Mutating an antibody against a Nocardia antitoxin

The starting design was an antibody Fv, a pair of heavy-chain and light-chain variable domains, seated against the N-terminal region of an antitoxin from Nocardia. All structures and outcomes here are computed predictions that have not been checked by experiment.

Target: MAEISIRELRANLARYINDAQDGDEVIILRDGKPAAALVPLEMVEAFDAAEDEMLARTARQRLAENEPTVSMAEVIADLFGDRK

Starting design: VH: EVQLQESGPSLVKPSQTLSLTCSVTGDSLSSENWSWIRKFPGNKLEYMGYILDTGSTDYHPSLKSRISITRDTSKNQHYLQLSSVTTEDTATYYCANGPTYYWGEGTLVTVSA VL: DIVLTQSPATLSVTPGDSVSLSCRASQSILSNLHWYQQKSHESPRLLIKYASKLVSGIPSRFSGSGSGTDFTLSINSVETEDFGMYFCQQFVDALYTFGGGTKLEIK

Computed backbone of the complex, before any changes:
Amino acid sequence: MAEISIRELRANLARYINDAQDGDEVIILRDGKPAAALVPLEMVEAFDAAEDEMLARTARQRLAENEPTVSMAEVIADLFGDRK
Amino acid sequence: EVQLQESGPSLVKPSQTLSLTCSVTGDSLSSENWSWIRKFPGNKLEYMGYILDTGSTDYHPSLKSRISITRDTSKNQHYLQLSSVTTEDTATYYCANGPTYYWGEGTLVTVSA
Amino acid sequence: DIVLTQSPATLSVTPGDSVSLSCRASQSILSNLHWYQQKSHESPRLLIKYASKLVSGIPSRFSGSGSGTDFTLSINSVETEDFGMYFCQQFVDALYTFGGGTKLEIK
Repeated sequence: MAEISIRELRANLARYINDAQDGDEVIILRDGKPAAALVPLEMVEAFDAAEDEMLARTARQRLAENEPTVSMAEVIADLFGDRK
Repeated sequence: EVQLQESGPSLVKPSQTLSLTCSVTGDSLSSENWSWIRKFPGNKLEYMGYILDTGSTDYHPSLKSRISITRDTSKNQHYLQLSSVTTEDTATYYCANGPTYYWGEGTLVTVSA
Repeated sequence: DIVLTQSPATLSVTPGDSVSLSCRASQSILSNLHWYQQKSHESPRLLIKYASKLVSGIPSRFSGSGSGTDFTLSINSVETEDFGMYFCQQFVDALYTFGGGTKLEIK
């Protein structure tokens, strides 16, 4: 993932937004330190959905006792996979 | 798709000002960066500078005292002026858009007496 | 200034060979590197963005790798249309620099 200065971002803002929507995300440096990222909106929505399912699985596990926990990778794969 | 075309004289005398025009056509690009690059004999590329849609400019430090990039938003054109040219300014001049995603065809400018 | 050093300056190959072109940066540029192809009498064409992202419409025989200071453009099974100049370009800051180029030529 590329890391760009605020000066580079300011000079090419629309291009970086379009590239992020096409899956080419960047990290924004402030004073040489990673500070923020440009990501597609779908990634934010997917993260929120995965977090909600993880909390729901934790609640189900507490009610069922002894139910095995699953990894975050498995939760994300389960949430974004085809569930027919 | 964006198309860029450079135009201007192909021969400039030493001490004169080199003036080039870049005309931009095609489907809208979401880039606000309008830039000039030149390629010297021997294939060395130099990024000369840019102008943004806001009018802000930035130039290569070695050129700052004699370069000007301007634009006419109503014509979708931007311009290069390079003053006090020498034979060392002989190069193919390209205009570009994006962070150099789209380049014009280039125009050879020879500086010669 | 960030200096990009490309090697070799010239690479002579037979069509069908696989090749790698090197670009080395004078300081870390992370993944902030683009690769361009320029054939005789043509404008540069963007091949690879962000060190490794293949541009739409570019043949899959092209690939990019590396981060930090060492970057590689690879061409699997070179075709006759691939001969020409290859440049790397950094974009860490808004005033870019380019490598000196690698000429890919027929052996």

Numbering runs sequentially along each chain and follows no antibody scheme. The heavy chain lay along the target's helices. Its Y50 and L52 rested on target A11, its D58 formed a salt bridge with target R7, and its P99 and Y101 between them covered target N12, R15 and D19. Light-chain Y50 sat among target A2, Y16, D19, D24 and V26, beside light-chain K49, which paired with both aspartates. Light-chain N32 and F91 met the target's N-terminal stretch, and light-chain Y96 hydrogen-bonded to target E8 and N12.

A script chose the mutations. Each mutant was made from, and compared with, the best design so far, called the parent sequence.

The first mutant combined heavy-chain E32F with light-chain Y50N and ranked lower. The glutamate had hydrogen-bonded to the backbone of target L13 and A14, which a phenylalanine side chain cannot do. Asparagine is probably too small to cover the tyrosine's broad patch. The mutant had no reliable pose, so either loss could have been responsible.

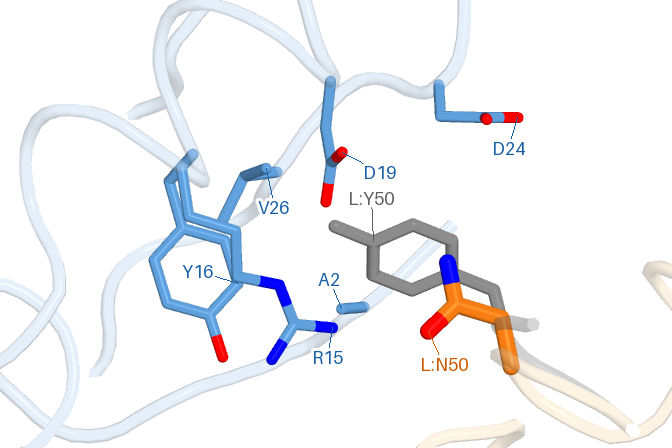
Light-chain Y50N near target A2, Y16, D19, D24 and V26, with the old side chain in gray, the new one in orange and target residues in blue. Each close-up shows one of several predicted models, with close polar atoms joined by dashes; the text counts only contacts that most of the models share.

Heavy-chain Y101D with light-chain F91I also ranked lower. The tyrosine had lain against target R15 and hydrogen-bonded to D19, while the phenylalanine had covered target A2 and I4. The new contacts were uncertain, but an aspartate might be repelled by target D19, and isoleucine lacks the flat face of a ring.

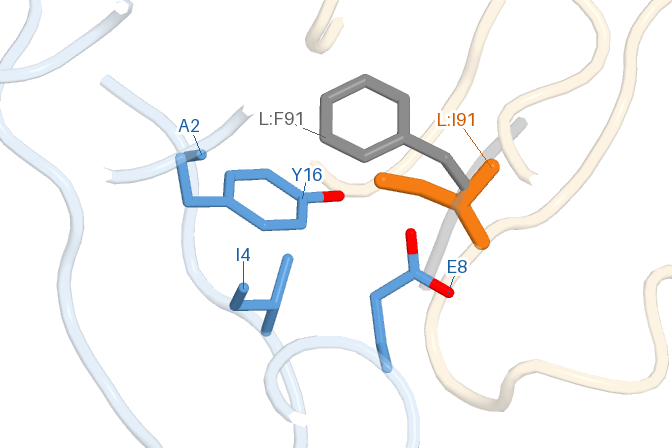
Light-chain F91I beside target A2, I4, E8 and Y16.

Light-chain L30S and A94S together ranked higher, and this mutant became the parent sequence. The leucine had only leaned on target E3, whereas serine kept that contact and added a hydrogen bond. At light-chain 94, a glancing alanine gave way to a serine that hydrogen-bonded to target R7. Small hydroxyl groups plausibly suited these charged neighbors, enough to offset losses that included the salt bridge from light-chain D93 to target R7.

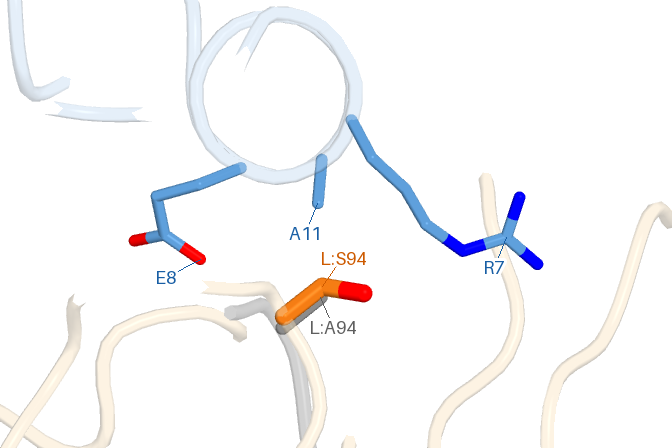
Light-chain A94S beside target R7, E8 and A11.

A mutant carrying heavy-chain N33R and P99K with light-chain S31F and S94E ranked far lower. In the parent sequence, heavy-chain N33 had bonded to the backbone of target A11, and the proline had fitted against target N12 and R15. The light-chain serines had met target M1 and R7. Every replacement was larger, so crowding is a reasonable guess, though no dependable structure emerged to confirm it.

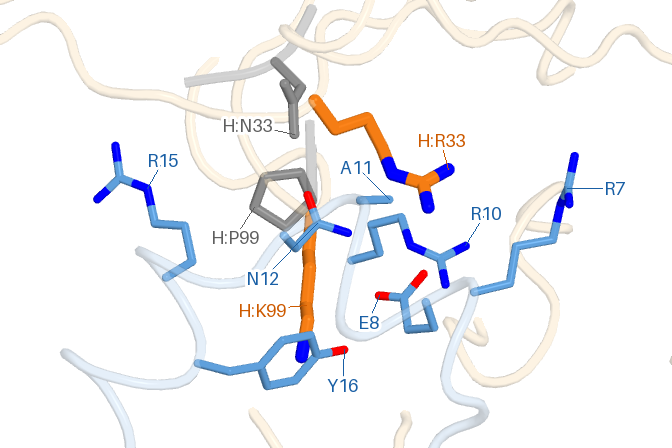
Heavy-chain P99K and N33R, laid onto the earlier design's pose, near target A11, N12 and R15.

Pairing heavy-chain G98R with light-chain Y50K lowered the rank. The glycine had only grazed target N12, while the tyrosine had spread across its patch and hydrogen-bonded to target D19. Lysine complements the charge of target D19 and D24, but probably cannot replace a ring against Y16 and V26. With the pose unresolved, the arginine's part remained unknown.

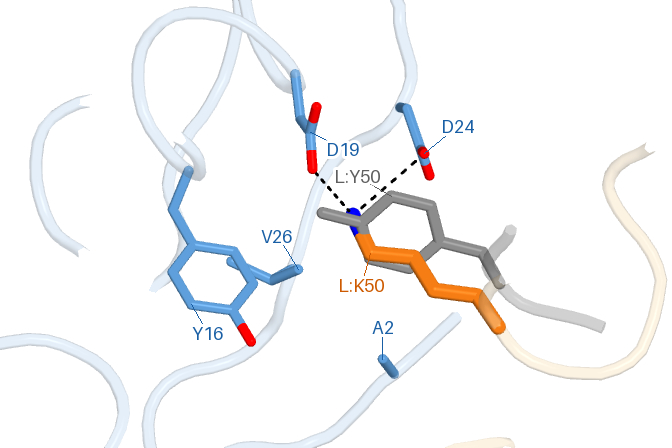
Light-chain Y50K among target A2, Y16, D19, D24 and V26.

Light-chain F91Y and D93E came next, and ranked far lower. The phenylalanine had nestled against target A2, I4 and Y16, and the aspartate had hydrogen-bonded to target S5. Both mutations are chemically modest, yet the mutant could not be placed with confidence. An added hydroxyl may have fitted poorly in that largely nonpolar spot, or the longer acid may have overshot its partner.

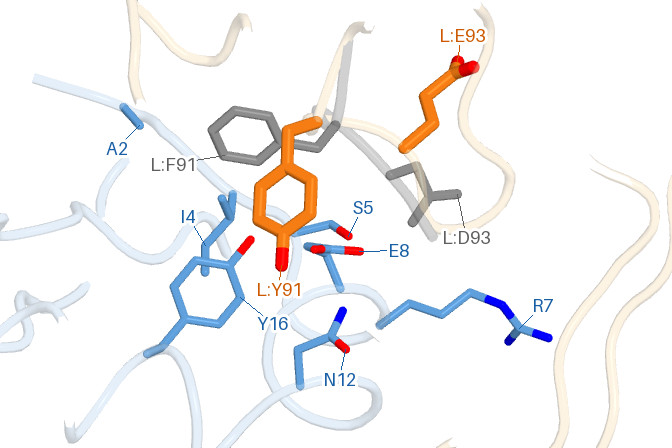
Light-chain F91Y and D93E, laid onto the earlier design's pose, near target A2, I4, S5 and Y16.

With heavy-chain D58S and light-chain Y96L, the design ranked far below the parent sequence. Serine removed the charge that had paired with target R7, and leucine removed the hydroxyl available to target E8 and N12. No trustworthy pose was found, but the result suggests that at least one of these polar attachments mattered.

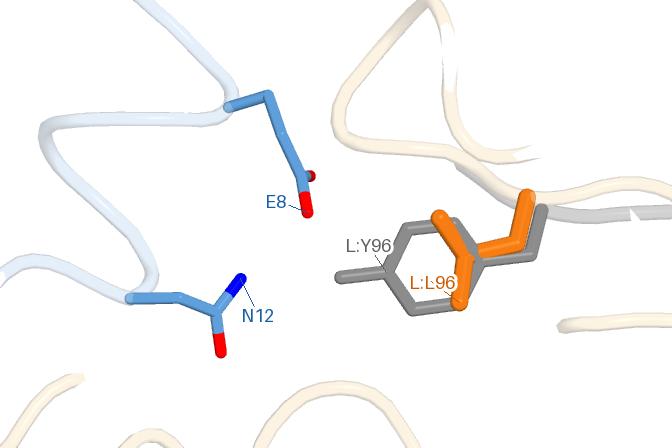
Light-chain Y96L beside target E8 and N12.

Heavy-chain L29S with light-chain K49N, K53R and S94P left the rank about level, and the parent sequence was kept. Heavy-chain S29 gave up most of the leucine's contact with target A14 and R15. Light-chain N49 lost the salt bridges to target D19 and D24, but light-chain R53 paired with D24 and bonded to the target backbone at G23. The proline rested on target R7 and E8 without the serine's hydrogen bond. Gains and losses apparently balanced.

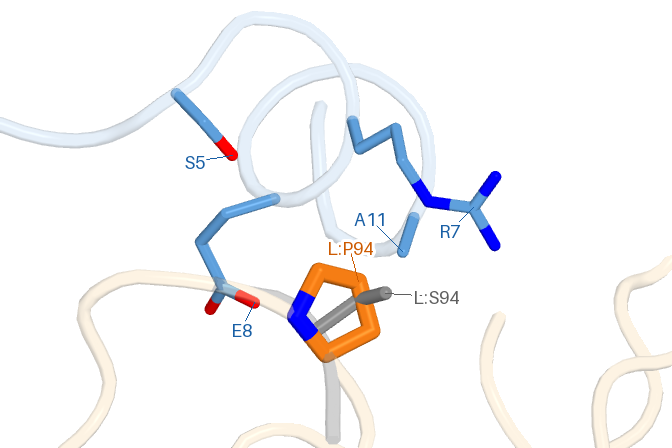
Light-chain S94P near target S5, R7, E8 and A11.

Heavy-chain S31G and L52I, together with light-chain V55M and V92W, ranked higher, and all were carried forward. The valine at light-chain 92 had made a backbone hydrogen bond with target S5, whereas tryptophan reached the nonpolar side chain of target L29. Heavy-chain I52 stayed on target A11, heavy-chain G31 brushed the same residue, and light-chain M55 made no lasting contact. Light-chain S30 also moved its hydrogen bond from target E3 to the backbone of M1. The tryptophan's hydrophobic contact is an appealing explanation, but it was not tested alone.

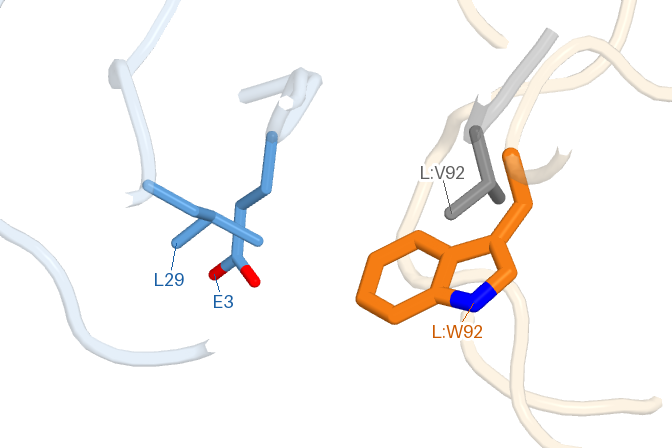
Light-chain V92W with target E3 and L29.

The light-chain mutations S30P, N32Q, F91M and S94T sent the rank far lower. The first three replaced residues that had held target M1 through I4, partly by hydrogen bonds to the backbone, while light-chain S94 had by now only skimmed target R7. Such bonds depend on precise geometry, which proline or a longer amide could upset. The mutant's own placement was too uncertain to tell.

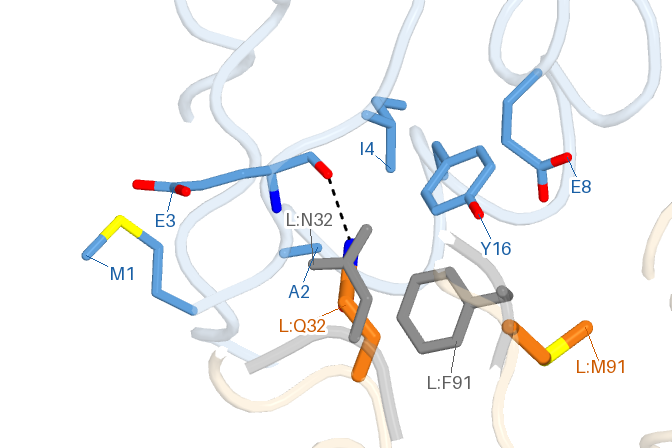
Light-chain N32Q and F91M near target M1, A2, E3 and I4.

Heavy-chain Y101K plus light-chain K53Q likewise ranked far lower. The tyrosine had spanned target R15 and D19, and the light-chain lysine had touched target D24. A lysine at heavy-chain 101 could in principle pair with target D19, but it would bring positive charge near R15 and offer no ring for the arginine to lie against. This is an inference, since no clear pose emerged.

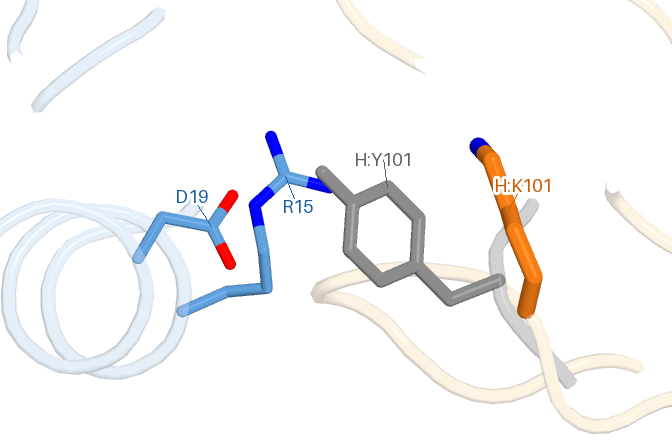
Heavy-chain Y101K, laid onto the earlier design's pose, beside target R15 and D19.

The adjacent light-chain mutations K49H and Y50S ranked far lower than the parent sequence. Histidine hydrogen-bonded to target D24 but did not reproduce the lysine's salt bridges to D19 and D24. Serine retained only a faint touch on target A2 out of the tyrosine's whole patch. Because an earlier mutant had lost light-chain K49 and stayed level, the missing ring is the likelier cause, although that mutant had gained a nearby arginine.

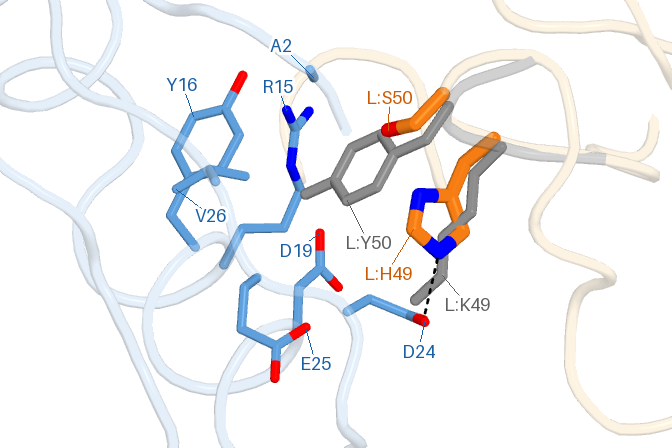
Light-chain Y50S and K49H near target A2, Y16, D19, D24 and V26.

Combining heavy-chain I52W and light-chain Y50V also gave a far lower rank. The tryptophan lay against target R7 and R10, where isoleucine had rested on A11. Valine reached target M1 and A2 but left Y16, D19, D24 and V26, and light-chain S30 and N32 lost contacts at the target's N-terminus. Hydrophobic character alone seemed unable to stand in for the tyrosine, though the bulky tryptophan may have contributed.

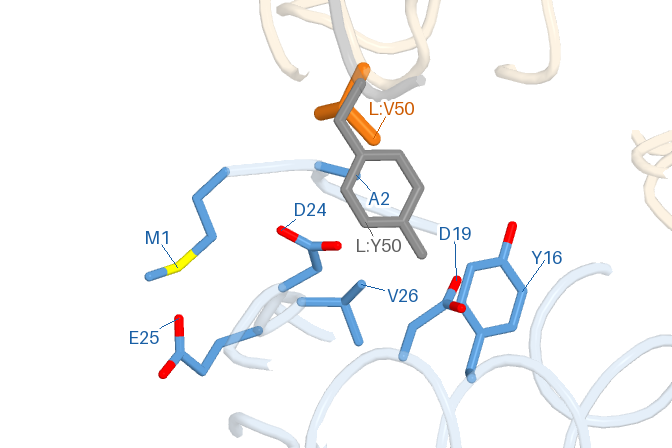
Light-chain Y50V near target M1, A2, Y16, D19 and V26.

Heavy-chain E32Q and Y101S ranked far lower as a pair. The glutamate had touched target A14 and R15 and bonded to the R15 backbone, whereas glutamine found no stable partner. Serine scarcely reached target R15 and lost D19 altogether. Light-chain contacts with target M1 and A2 disappeared too, suggesting that the disturbance spread across the interface.

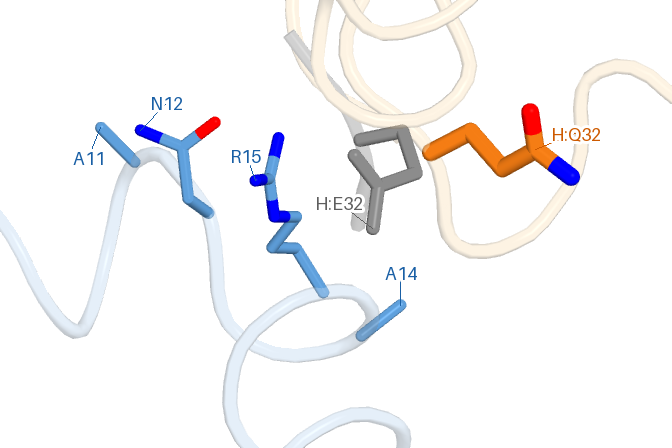
Heavy-chain E32Q near target A11, N12, A14 and R15.

The mutant with heavy-chain G98K and P99G ranked higher and became the parent sequence. Lysine kept the glycine's backbone hydrogen bond to target R15 and also packed against that residue, presumably through its hydrocarbon stem, since both are positively charged. Where proline had pressed on target N12, glycine made a backbone hydrogen bond to it. Removing proline frees a backbone NH and adds flexibility, which may have helped the loop settle, but the two mutations were not separated.

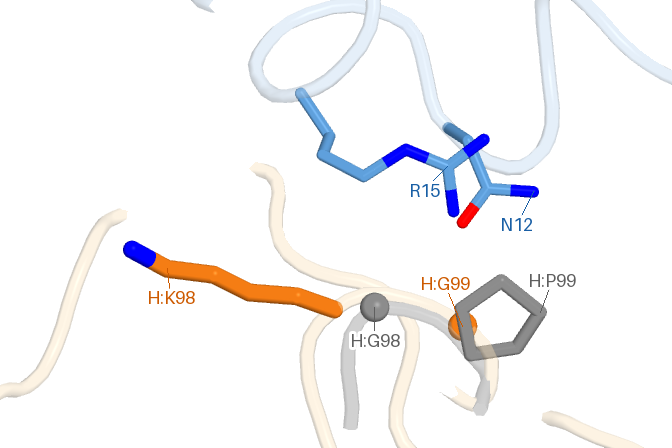
Heavy-chain G98K and P99G beside target N12 and R15.

Heavy-chain Y50L with light-chain S30A, S31E and Y96L ranked far lower. The antibody adopted a different pose, with both new leucines on target L55. The tyrosines they replaced had engaged target A11, E8 and N12, and light-chain positions 30 and 31 no longer met the target's N-terminus. Trading polar rings for leucines may have removed what specified the original site.

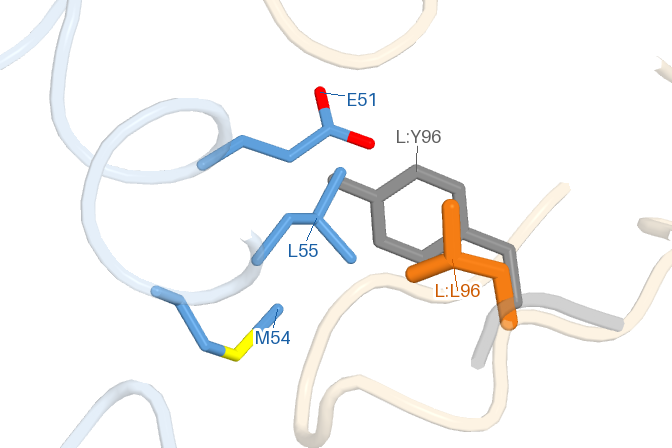
Light-chain Y96L, with the old binder laid onto the new pose, near target E51, M54 and L55.

The best design overall carried heavy-chain S31G, L52I, G98K and P99G with light-chain L30S, V55M, V92W and A94S. It ranked far higher than the start, and its interface was predicted with confidence.

Final design: VH: EVQLQESGPSLVKPSQTLSLTCSVTGDSLSGENWSWIRKFPGNKLEYMGYIIDTGSTDYHPSLKSRISITRDTSKNQHYLQLSSVTTEDTATYYCANKGTYYWGEGTLVTVSA VL: DIVLTQSPATLSVTPGDSVSLSCRASQSISSNLHWYQQKSHESPRLLIKYASKLMSGIPSRFSGSGSGTDFTLSINSVETEDFGMYFCQQFWDSLYTFGGGTKLEIK

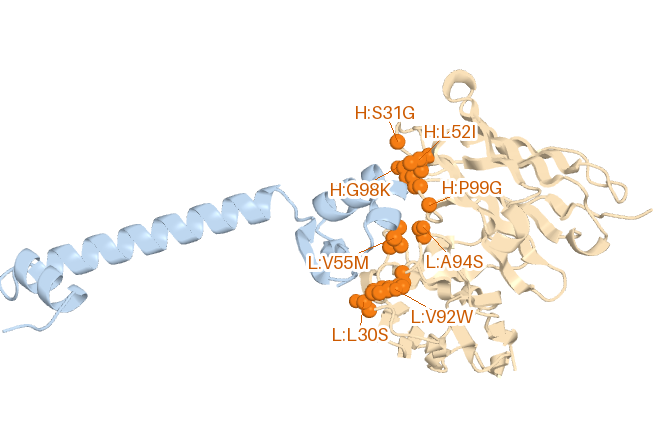
The whole final complex, with the target in pale blue, the binder in pale orange and side chains that differ from the start as orange spheres.

For this target, the predictions favored an aromatic core: light-chain Y50 on the patch around target Y16 and D19, heavy-chain Y101 across target R15 and D19, light-chain F91 on target A2 and I4, and light-chain Y96 at target E8 and N12. Every mutant that replaced one of these ranked lower, although each carried other mutations too. Complementary charges flanked the core, with heavy-chain D58 facing target R7 and a light-chain base, at 49 or perhaps 53, facing target D24.

Around that core, the predictions favored small polar side chains at light-chain 30, 32 and 94, tryptophan at light-chain 92 to reach target L29, a medium-sized nonpolar residue at heavy-chain 52, and lysine followed by glycine at heavy-chain 98 and 99. They argued against swapping the core rings for small, aliphatic or charged side chains, and against assuming that a conservative mutation is harmless where the fit is close.